# Antibody Fv variants against a Caulobacter anti-anti-sigma factor

Target, the Caulobacter anti-anti-sigma factor (residues unprefixed): MGNGLSNISEYTVKLSGSLTVATIAEAYQSLVTGLDRGEPVVVDLDAVVEADLTLAQLLESARRTAAERGQALRLEKPAEGAVLQVLERGGFLDPGDADRVHFWCGEQ

Starting Fv (heavy chain H: and light chain L:, each numbered sequentially): VH: EVQLVQSGAEVKKPGESLKISCKGSGYTFTNDYVGWVRQMPGKGLEWMGIIYLSISAARYSPSFQGQVTISADKSISTAYLQWSSLKASDTAMYYCARGDVPYYHGNLLPYWGQGTLVTVSS VL: QSVLTQPPSVSGAPGQRVTISCTGSSSNMGEETAVHWYQQLPGTAPKLLIYGNKFRPSGVPDRFSGSKSGTSASLAITGLQSEDEADYYCQSVDKSLKAGVFGGGTKLTVL

Predicted structure:
Amino acid sequence: MGNGLSNISEYTVKLSGSLTVATIAEAYQSLVTGLDRGEPVVVDLDAVVEADLTLAQLLESARRTAAERGQALRLEKPAEGAVLQVLERGGFLDPGDADRVHFWCGEQ
Amino acid sequence: EVQLVQSGAEVKKPGESLKISCKGSGYTFTNDYVGWVRQMPGKGLEWMGIIYLSISAARYSPSFQGQVTISADKSISTAYLQWSSLKASDTAMYYCARGDVPYYHGNLLPYWGQGTLVTVSS
Amino acid sequence: QSVLTQPPSVSGAPGQRVTISCTGSSSNMGEETAVHWYQQLPGTAPKLLIYGNKFRPSGVPDRFSGSKSGTSASLAITGLQSEDEADYYCQSVDKSLKAGVFGGGTKLTVL
């Protein structure tokens, strides 16, 4: 359940399929398009079946850019499956950065 | 309806400690944070810091780092703002504000408490 | 002392249009930086009025609008009404401070 208490609309970016170095360009474009709208952005990874480090790097870069802009960017739900495995191997879940940990693993 | 209820007004002397609270009710927040904002008498709003309730992690404006402590008890949906030793210059209205979209760095504050007036005088 | 600069006051007659500016630096008012606006009626807590430069929360009348160009943001109020008399604050993030920052506030007087 999202925030049933907010009068603020969000824009959902749904990513799907195999998101690896060979295929990431469409995901990049969808994410940039979403962020350029200026609304809070929610990324839905439910339909992602394969990922490599490129997806993790893309979303981490987007997270940092949104933070610098003061723009909201969140996941629909915590990372799981193939995405979570990539994050663990890539060292994205180190506990020293509270904003990063909350982004990937926030309580849902 | 979302309600953020803050603890009541405080009259204190310099050197005393104080802990004020901000309790949320009415709905369950999933990705919530609580921000604290100071407004000195006749002055504007100042962003003090935020806390992410789910992981009890706080971030402070540099102006307030080391001057106050922000904490939370997520089991009762409550955030706190605390001073170990109050100064007369801490006299102000203190607002809590809450949102469920964490990656504005807690800078978007859609819901606000009623404020807690803290008066510090000798 | 505020990091973002707003005029201290603006005024207008009922029915008129007023604008309130908000300016900053590259660290807090860059081309892509999101700016939010709050209304504080006398004796009350602030209320979110505009978010993400131009979006209105549900319940905010469309006579309130926001815009941003370069390092300057603007709140416009058309069809000015007596209940619009309030203090208005802009807010952004400062990437150097890694913290939210507010403007100094603008008192709107309805004549």

All structures and binding changes here are computational predictions, with no measurement to confirm them.

## Step 1: H:N31Y and H:Y103S

Q: What do H:N31Y in CDR-H1 and H:Y103S in CDR-H3 do to the starting design?

A: Predicted affinity rises, and both mutations enter the current lead. H:N31 only grazes H102, E107 and Q108, whereas tyrosine lies against R74, L75, H102, F103 and G106 and hydrogen-bonds to the F103 backbone. H:Y103S gives up packing against A72 and R74. The broad reach of H:Y31 plausibly outweighs that loss, though neither mutation is tested alone.

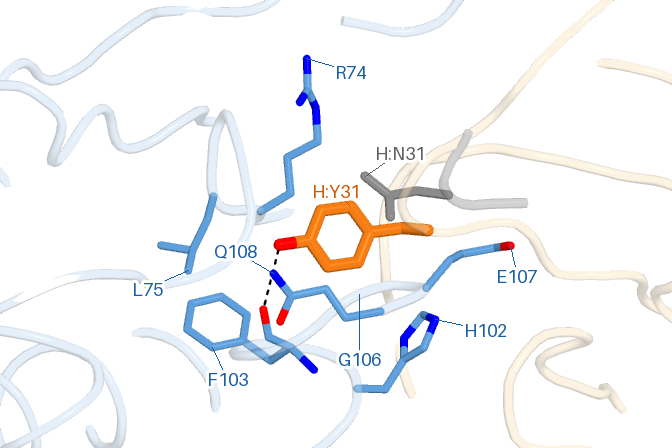
H:N31Y (old side chain gray, new orange) with target residues R74, L75, H102, F103 and G106 in blue. These views use one predicted model apiece and draw its polar contacts as dashes; only those that persist from model to model count as bonds in the text.

## Step 2: H:P102A and H:Y104F

Q: How does the current lead respond to H:P102A and H:Y104F in CDR-H3?

A: Predicted binding is greatly reduced. In the lead, H:P102 rests on strand residues L73 and R74, and H:Y104 on D99. The variant cannot be placed reliably, so its contacts are unknown. Losing proline's rigidity may loosen the loop, but the missing tyrosine hydroxyl could also matter.

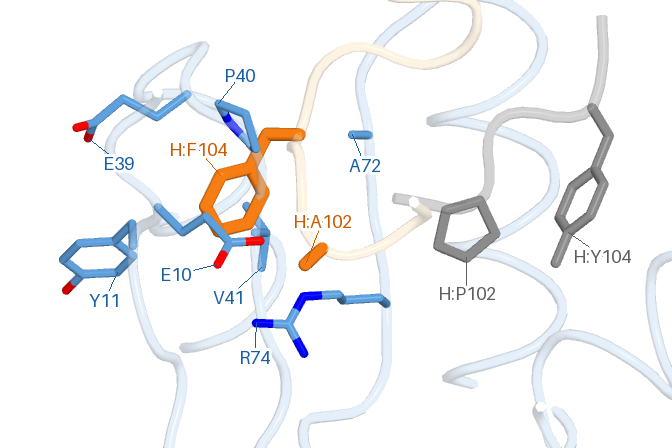
H:Y104F and H:P102A overlaid on the lead's pose, with P40, A72 and R74.

## Step 3: H:P102A, H:Y104P and H:H105Y

Q: What follows from combining H:P102A, H:Y104P and H:H105Y in that loop?

A: The variant badly underperforms in silico, with no dependable bound structure. It removes the aromatic ring beside D99 and replaces the histidine against A67. Moving proline along the loop probably alters the backbone's preferred shape.

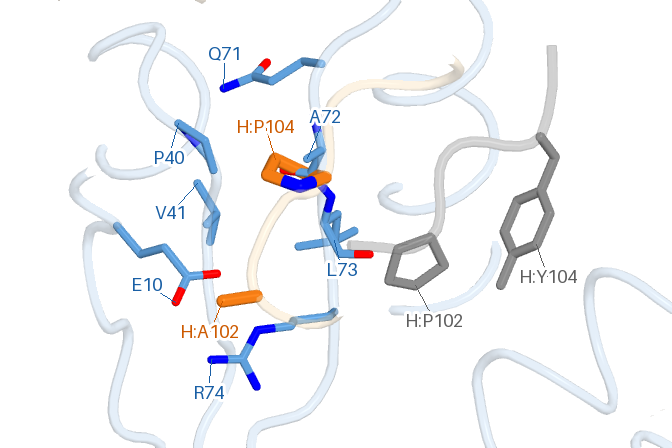
H:Y104P and H:P102A overlaid on the lead's pose, with A72, L73 and R74.

## Step 4: H:P102A, H:Y104F and L:K95R

Q: What if L:K95R in CDR-L3 accompanies H:P102A and H:Y104F?

A: Predicted affinity falls steeply, and the binding geometry is unresolved. L:K95 only brushes E68 in the lead. Arginine keeps the positive charge suited to that glutamate, but does not rescue the pair from step 2.

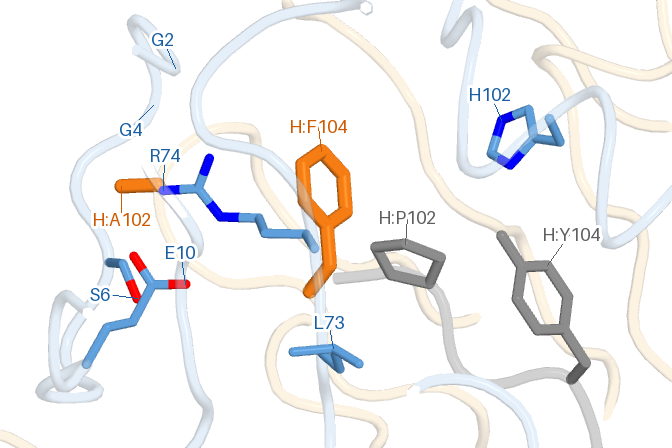
H:Y104F and H:P102A overlaid on the lead's pose, with L73, R74 and H102.

## Step 5: H:Y31H and L:F55L

Q: How do H:Y31H and the CDR-L2 mutation L:F55L fare?

A: The pair is predicted to be strongly deleterious, and no trustworthy complex emerges. Histidine may cover less of the surface around R74 and F103 than tyrosine, while leucine lacks the flat ring that L:F55 lays against G38 and E39. Either could be responsible.

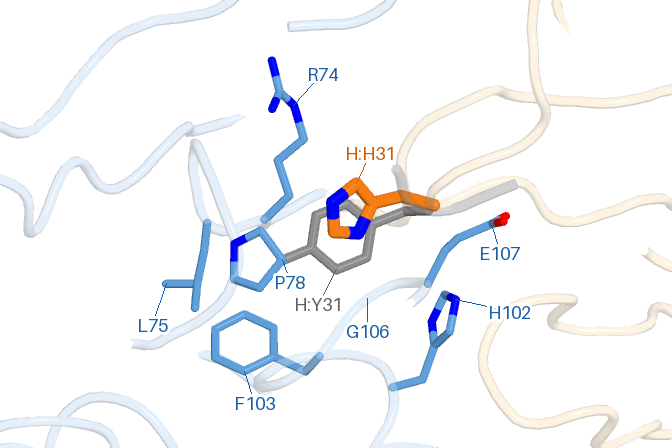
H:Y31H overlaid on the lead's pose, with R74, L75, H102 and F103.

## Step 6: H:G26Y and H:P102W

Q: What is the effect of adding aromatic rings through H:G26Y and H:P102W?

A: Predicted binding is sharply reduced, without a reliable pose to inspect. H:G26 in CDR-H1 has no persistent target contact, although glycine can permit unusual backbone turns. Tryptophan may not reproduce proline's compact fit against L73 and R74.

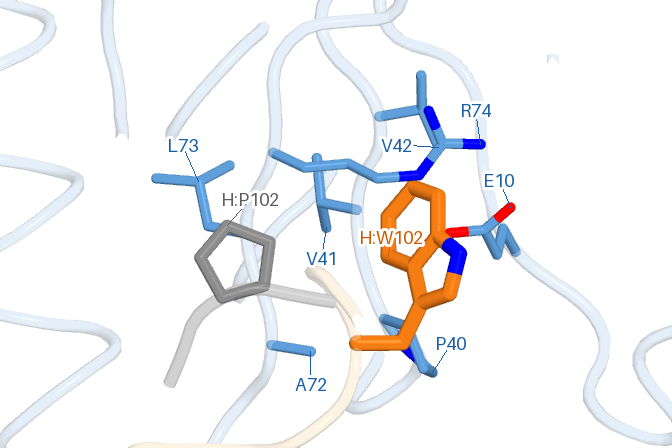
H:P102W overlaid on the lead's pose, with A72, L73 and R74.

## Step 7: H:P102A, H:Y104F and H:H105Y

Q: Where does the combination of H:P102A, H:Y104F and H:H105Y stand?

A: It underperforms the lead in silico by a wide margin and cannot be positioned with confidence. The residues facing L73, R74, D99 and A67 change together. H:P102A is common to steps 2, 3, 4 and 7, making it a suspect, but H:Y104 is always replaced alongside it.

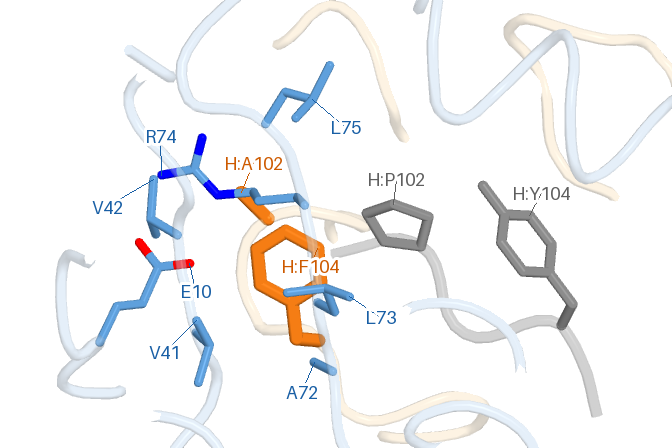
H:Y104F and H:P102A overlaid on the lead's pose, with A72, L73, R74 and L75.

## Step 8: H:V101S, H:H105Y and L:A34Q

Q: What happens with H:V101S and H:H105Y in CDR-H3, plus L:A34Q in CDR-L1?

A: Predicted binding is improved, and all three mutations join the current lead. L:Q34 keeps alanine's backbone hydrogen bond with R69, adds a hydrogen bond to the G38 backbone and packs against Q71. A long, neutral amide seems well suited to bridging these target loops.

H:V101S trades packing on A72 for a light touch on A72 and L73, while H:Y105 sits against A67 as histidine did. The contacts point toward glutamine, but the gain belongs to the set.

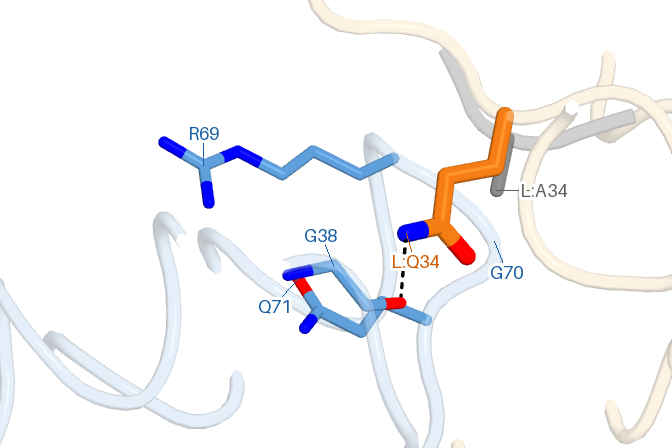
L:A34Q with G38, R69, G70 and Q71.

## Step 9: H:S54T and L:F55Y

Q: How does this lead take H:S54T in CDR-H2 together with L:F55Y?

A: Predicted affinity falls sharply. Threonine loses serine's contact with E107, and the ring at L:55 moves from G38 and E39 to E39 and P40 as the Fv shifts. Only a methyl and a hydroxyl are added, which suggests that at least one site has little spare room.

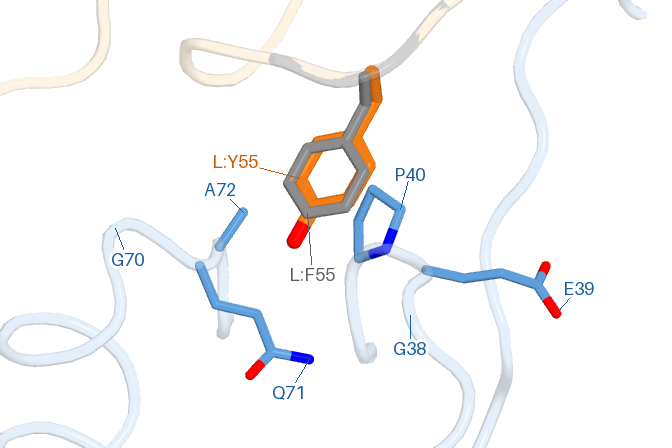
L:F55Y with G38, E39 and P40, the earlier binder overlaid on the new pose.

## Step 10: H:Y105L, L:K54E and L:P57E

Q: What results from H:Y105L with L:K54E and L:P57E in CDR-L2?

A: The set is predicted to be highly deleterious and yields no credible pose. In the lead, H:Y105 meets A67, L:K54 skims R37 and L:P57 rests against S6. Glutamate might attract R37, but any such benefit is apparently outweighed, perhaps by lost packing or by repulsion from acidic residues such as E39.

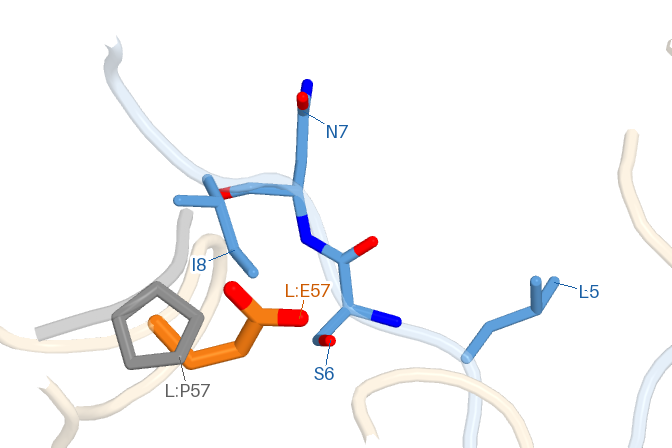
L:P57E overlaid on the lead's pose, with L5, S6, N7 and I8.

## Step 11: H:Y105K, H:P110Y and L:Q34D

Q: How do H:Y105K, H:P110Y and L:Q34D compare with the lead?

A: They underperform severely in silico, leaving the bound arrangement uncertain. Lysine brings a charge to the position facing nonpolar A67, and tyrosine replaces the CDR-H3 proline that contacts S6 and I8. Aspartate is shorter than glutamine and lacks its hydrogen-bond donor, so it probably cannot keep the link to G38. These effects cannot be separated.

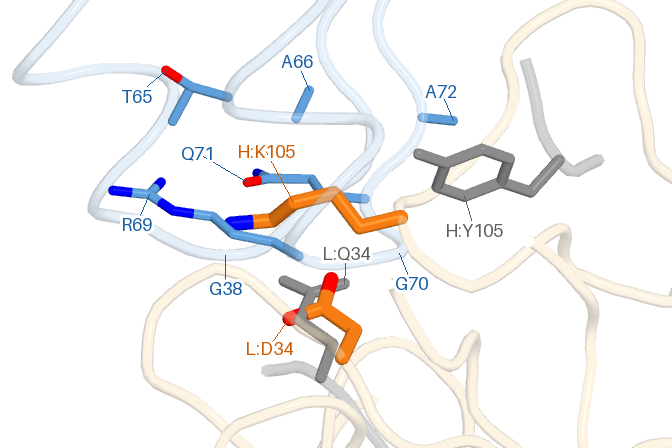
H:Y105K and L:Q34D overlaid on the lead's pose, with G38, R69 and Q71.

## Step 12: H:D32N and L:G52Y

Q: What comes of pairing H:D32N in CDR-H1 with L:G52Y in CDR-L2?

A: Predicted binding is much reduced. Asparagine removes a negative charge near E107, but the backbone hydrogen bond to E107 disappears too. Where L:G52 scarcely reaches G38, tyrosine contacts G38, E39, P40 and Q71 and hydrogen-bonds to the A72 backbone. The Fv shifts, and the bonds from L:Q34 to G38 and L:H36 to G70 are lost. The new ring may displace more than it contributes.

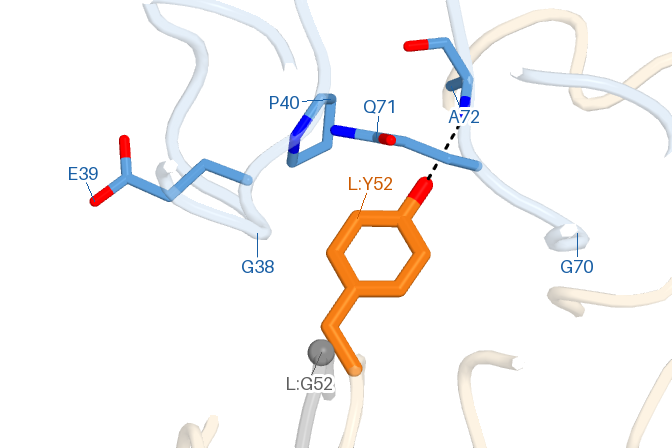
L:G52Y with G38, E39, P40, Q71 and A72.

## Step 13: H:Y31R and L:K95R

Q: What do the arginines of H:Y31R and L:K95R change?

A: Predicted binding is essentially unchanged, so the lead stays. In a shifted pose, H:R31 gives up tyrosine's packing and sits near the like-charged R74, but hydrogen-bonds to the L75 and E76 backbones and, through its own backbone, to H102. These polar contacts may compensate. L:R95 lies against E68, as the lead's lysine does.

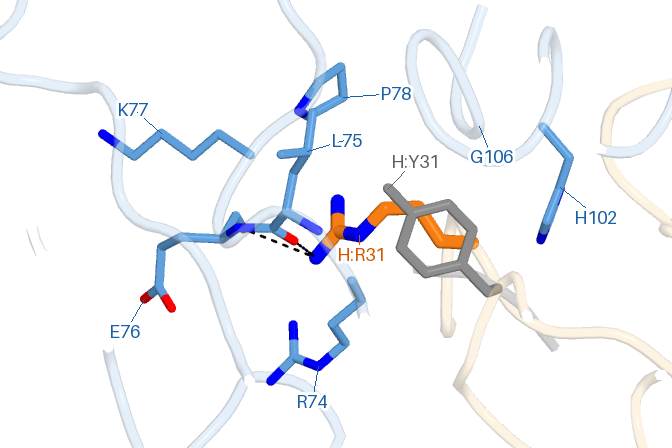
H:Y31R with R74, L75, E76 and H102.

## Step 14: H:P102Y and L:Q34A

Q: What is the outcome of H:P102Y with the reversion L:Q34A?

A: Predicted affinity falls far below the lead's. Tyrosine retains contact with L73, R74 and F103 and reaches R63, D99 and H102, but the Fv moves. Alanine keeps the backbone bond with R69 while losing G38 and Q71. Either those losses or a less constrained CDR-H3 could outweigh the added contacts.

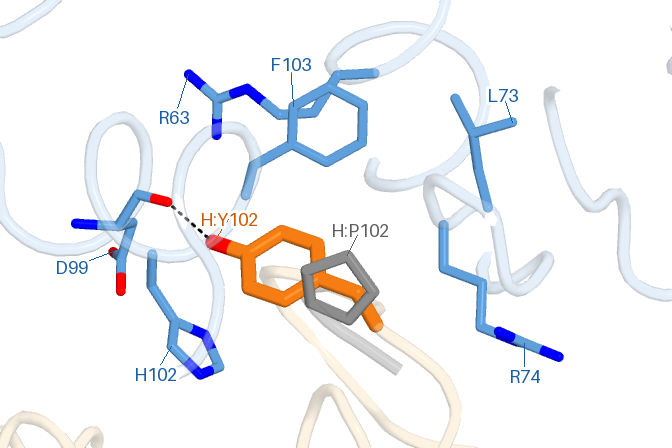
H:P102Y with R63, L73, R74, D99, H102 and F103.

## The overall lead: H:N31Y, H:V101S, H:Y103S, H:H105Y and L:A34Q

The step 8 design ranks highest and far outperforms the start in silico, with moderate confidence in its modelled interface.

Its sequence: VH: EVQLVQSGAEVKKPGESLKISCKGSGYTFTYDYVGWVRQMPGKGLEWMGIIYLSISAARYSPSFQGQVTISADKSISTAYLQWSSLKASDTAMYYCARGDSPSYYGNLLPYWGQGTLVTVSS VL: QSVLTQPPSVSGAPGQRVTISCTGSSSNMGEETQVHWYQQLPGTAPKLLIYGNKFRPSGVPDRFSGSKSGTSASLAITGLQSEDEADYYCQSVDKSLKAGVFGGGTKLTVL

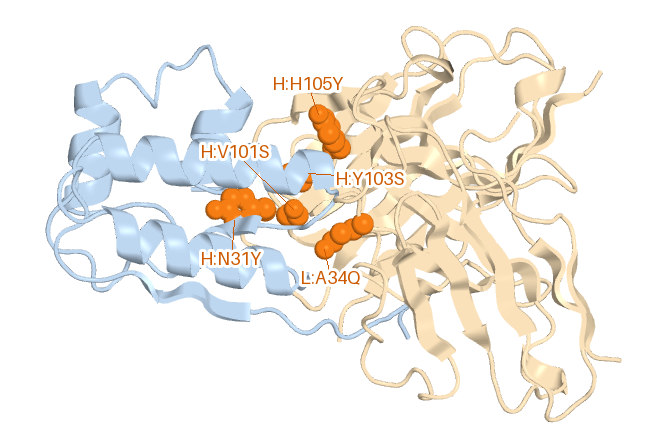
The whole complex, target pale blue and binder pale orange, with side chains that differ from the start as orange spheres.

## What this target wants from a binder

On the heavy chain, the predictions favor a large, hydrogen-bonding side chain at H:31 that reaches the L75 backbone. Tyrosine also packs against R74, H102 and F103, while arginine ranks similarly when paired with L:K95R. They also favor keeping H:P102 against the L73–R74 strand, H:Y104 against D99 and a ring at H:105 against A67. H:R59 supplies a salt bridge to D99.

On the light chain, the favored design bridges G38 and Q71 with glutamine at L:34, keeps glycine at L:52 and lays L:F55 against G38 and E39. L:E32 pairs with R69. The target's L5–S9 loop is held by both chains, including H:P110, H:Y111, L:Y51, L:P57 and L:S58.

The predictions disfavor combinations that replace H:P102, enlarge H:S54, L:G52 or L:F55, or put charges at H:105, L:34 or L:57, although none of these is tested singly. Even a side chain with extensive new contacts can accompany weaker predicted binding when the rest of the interface shifts.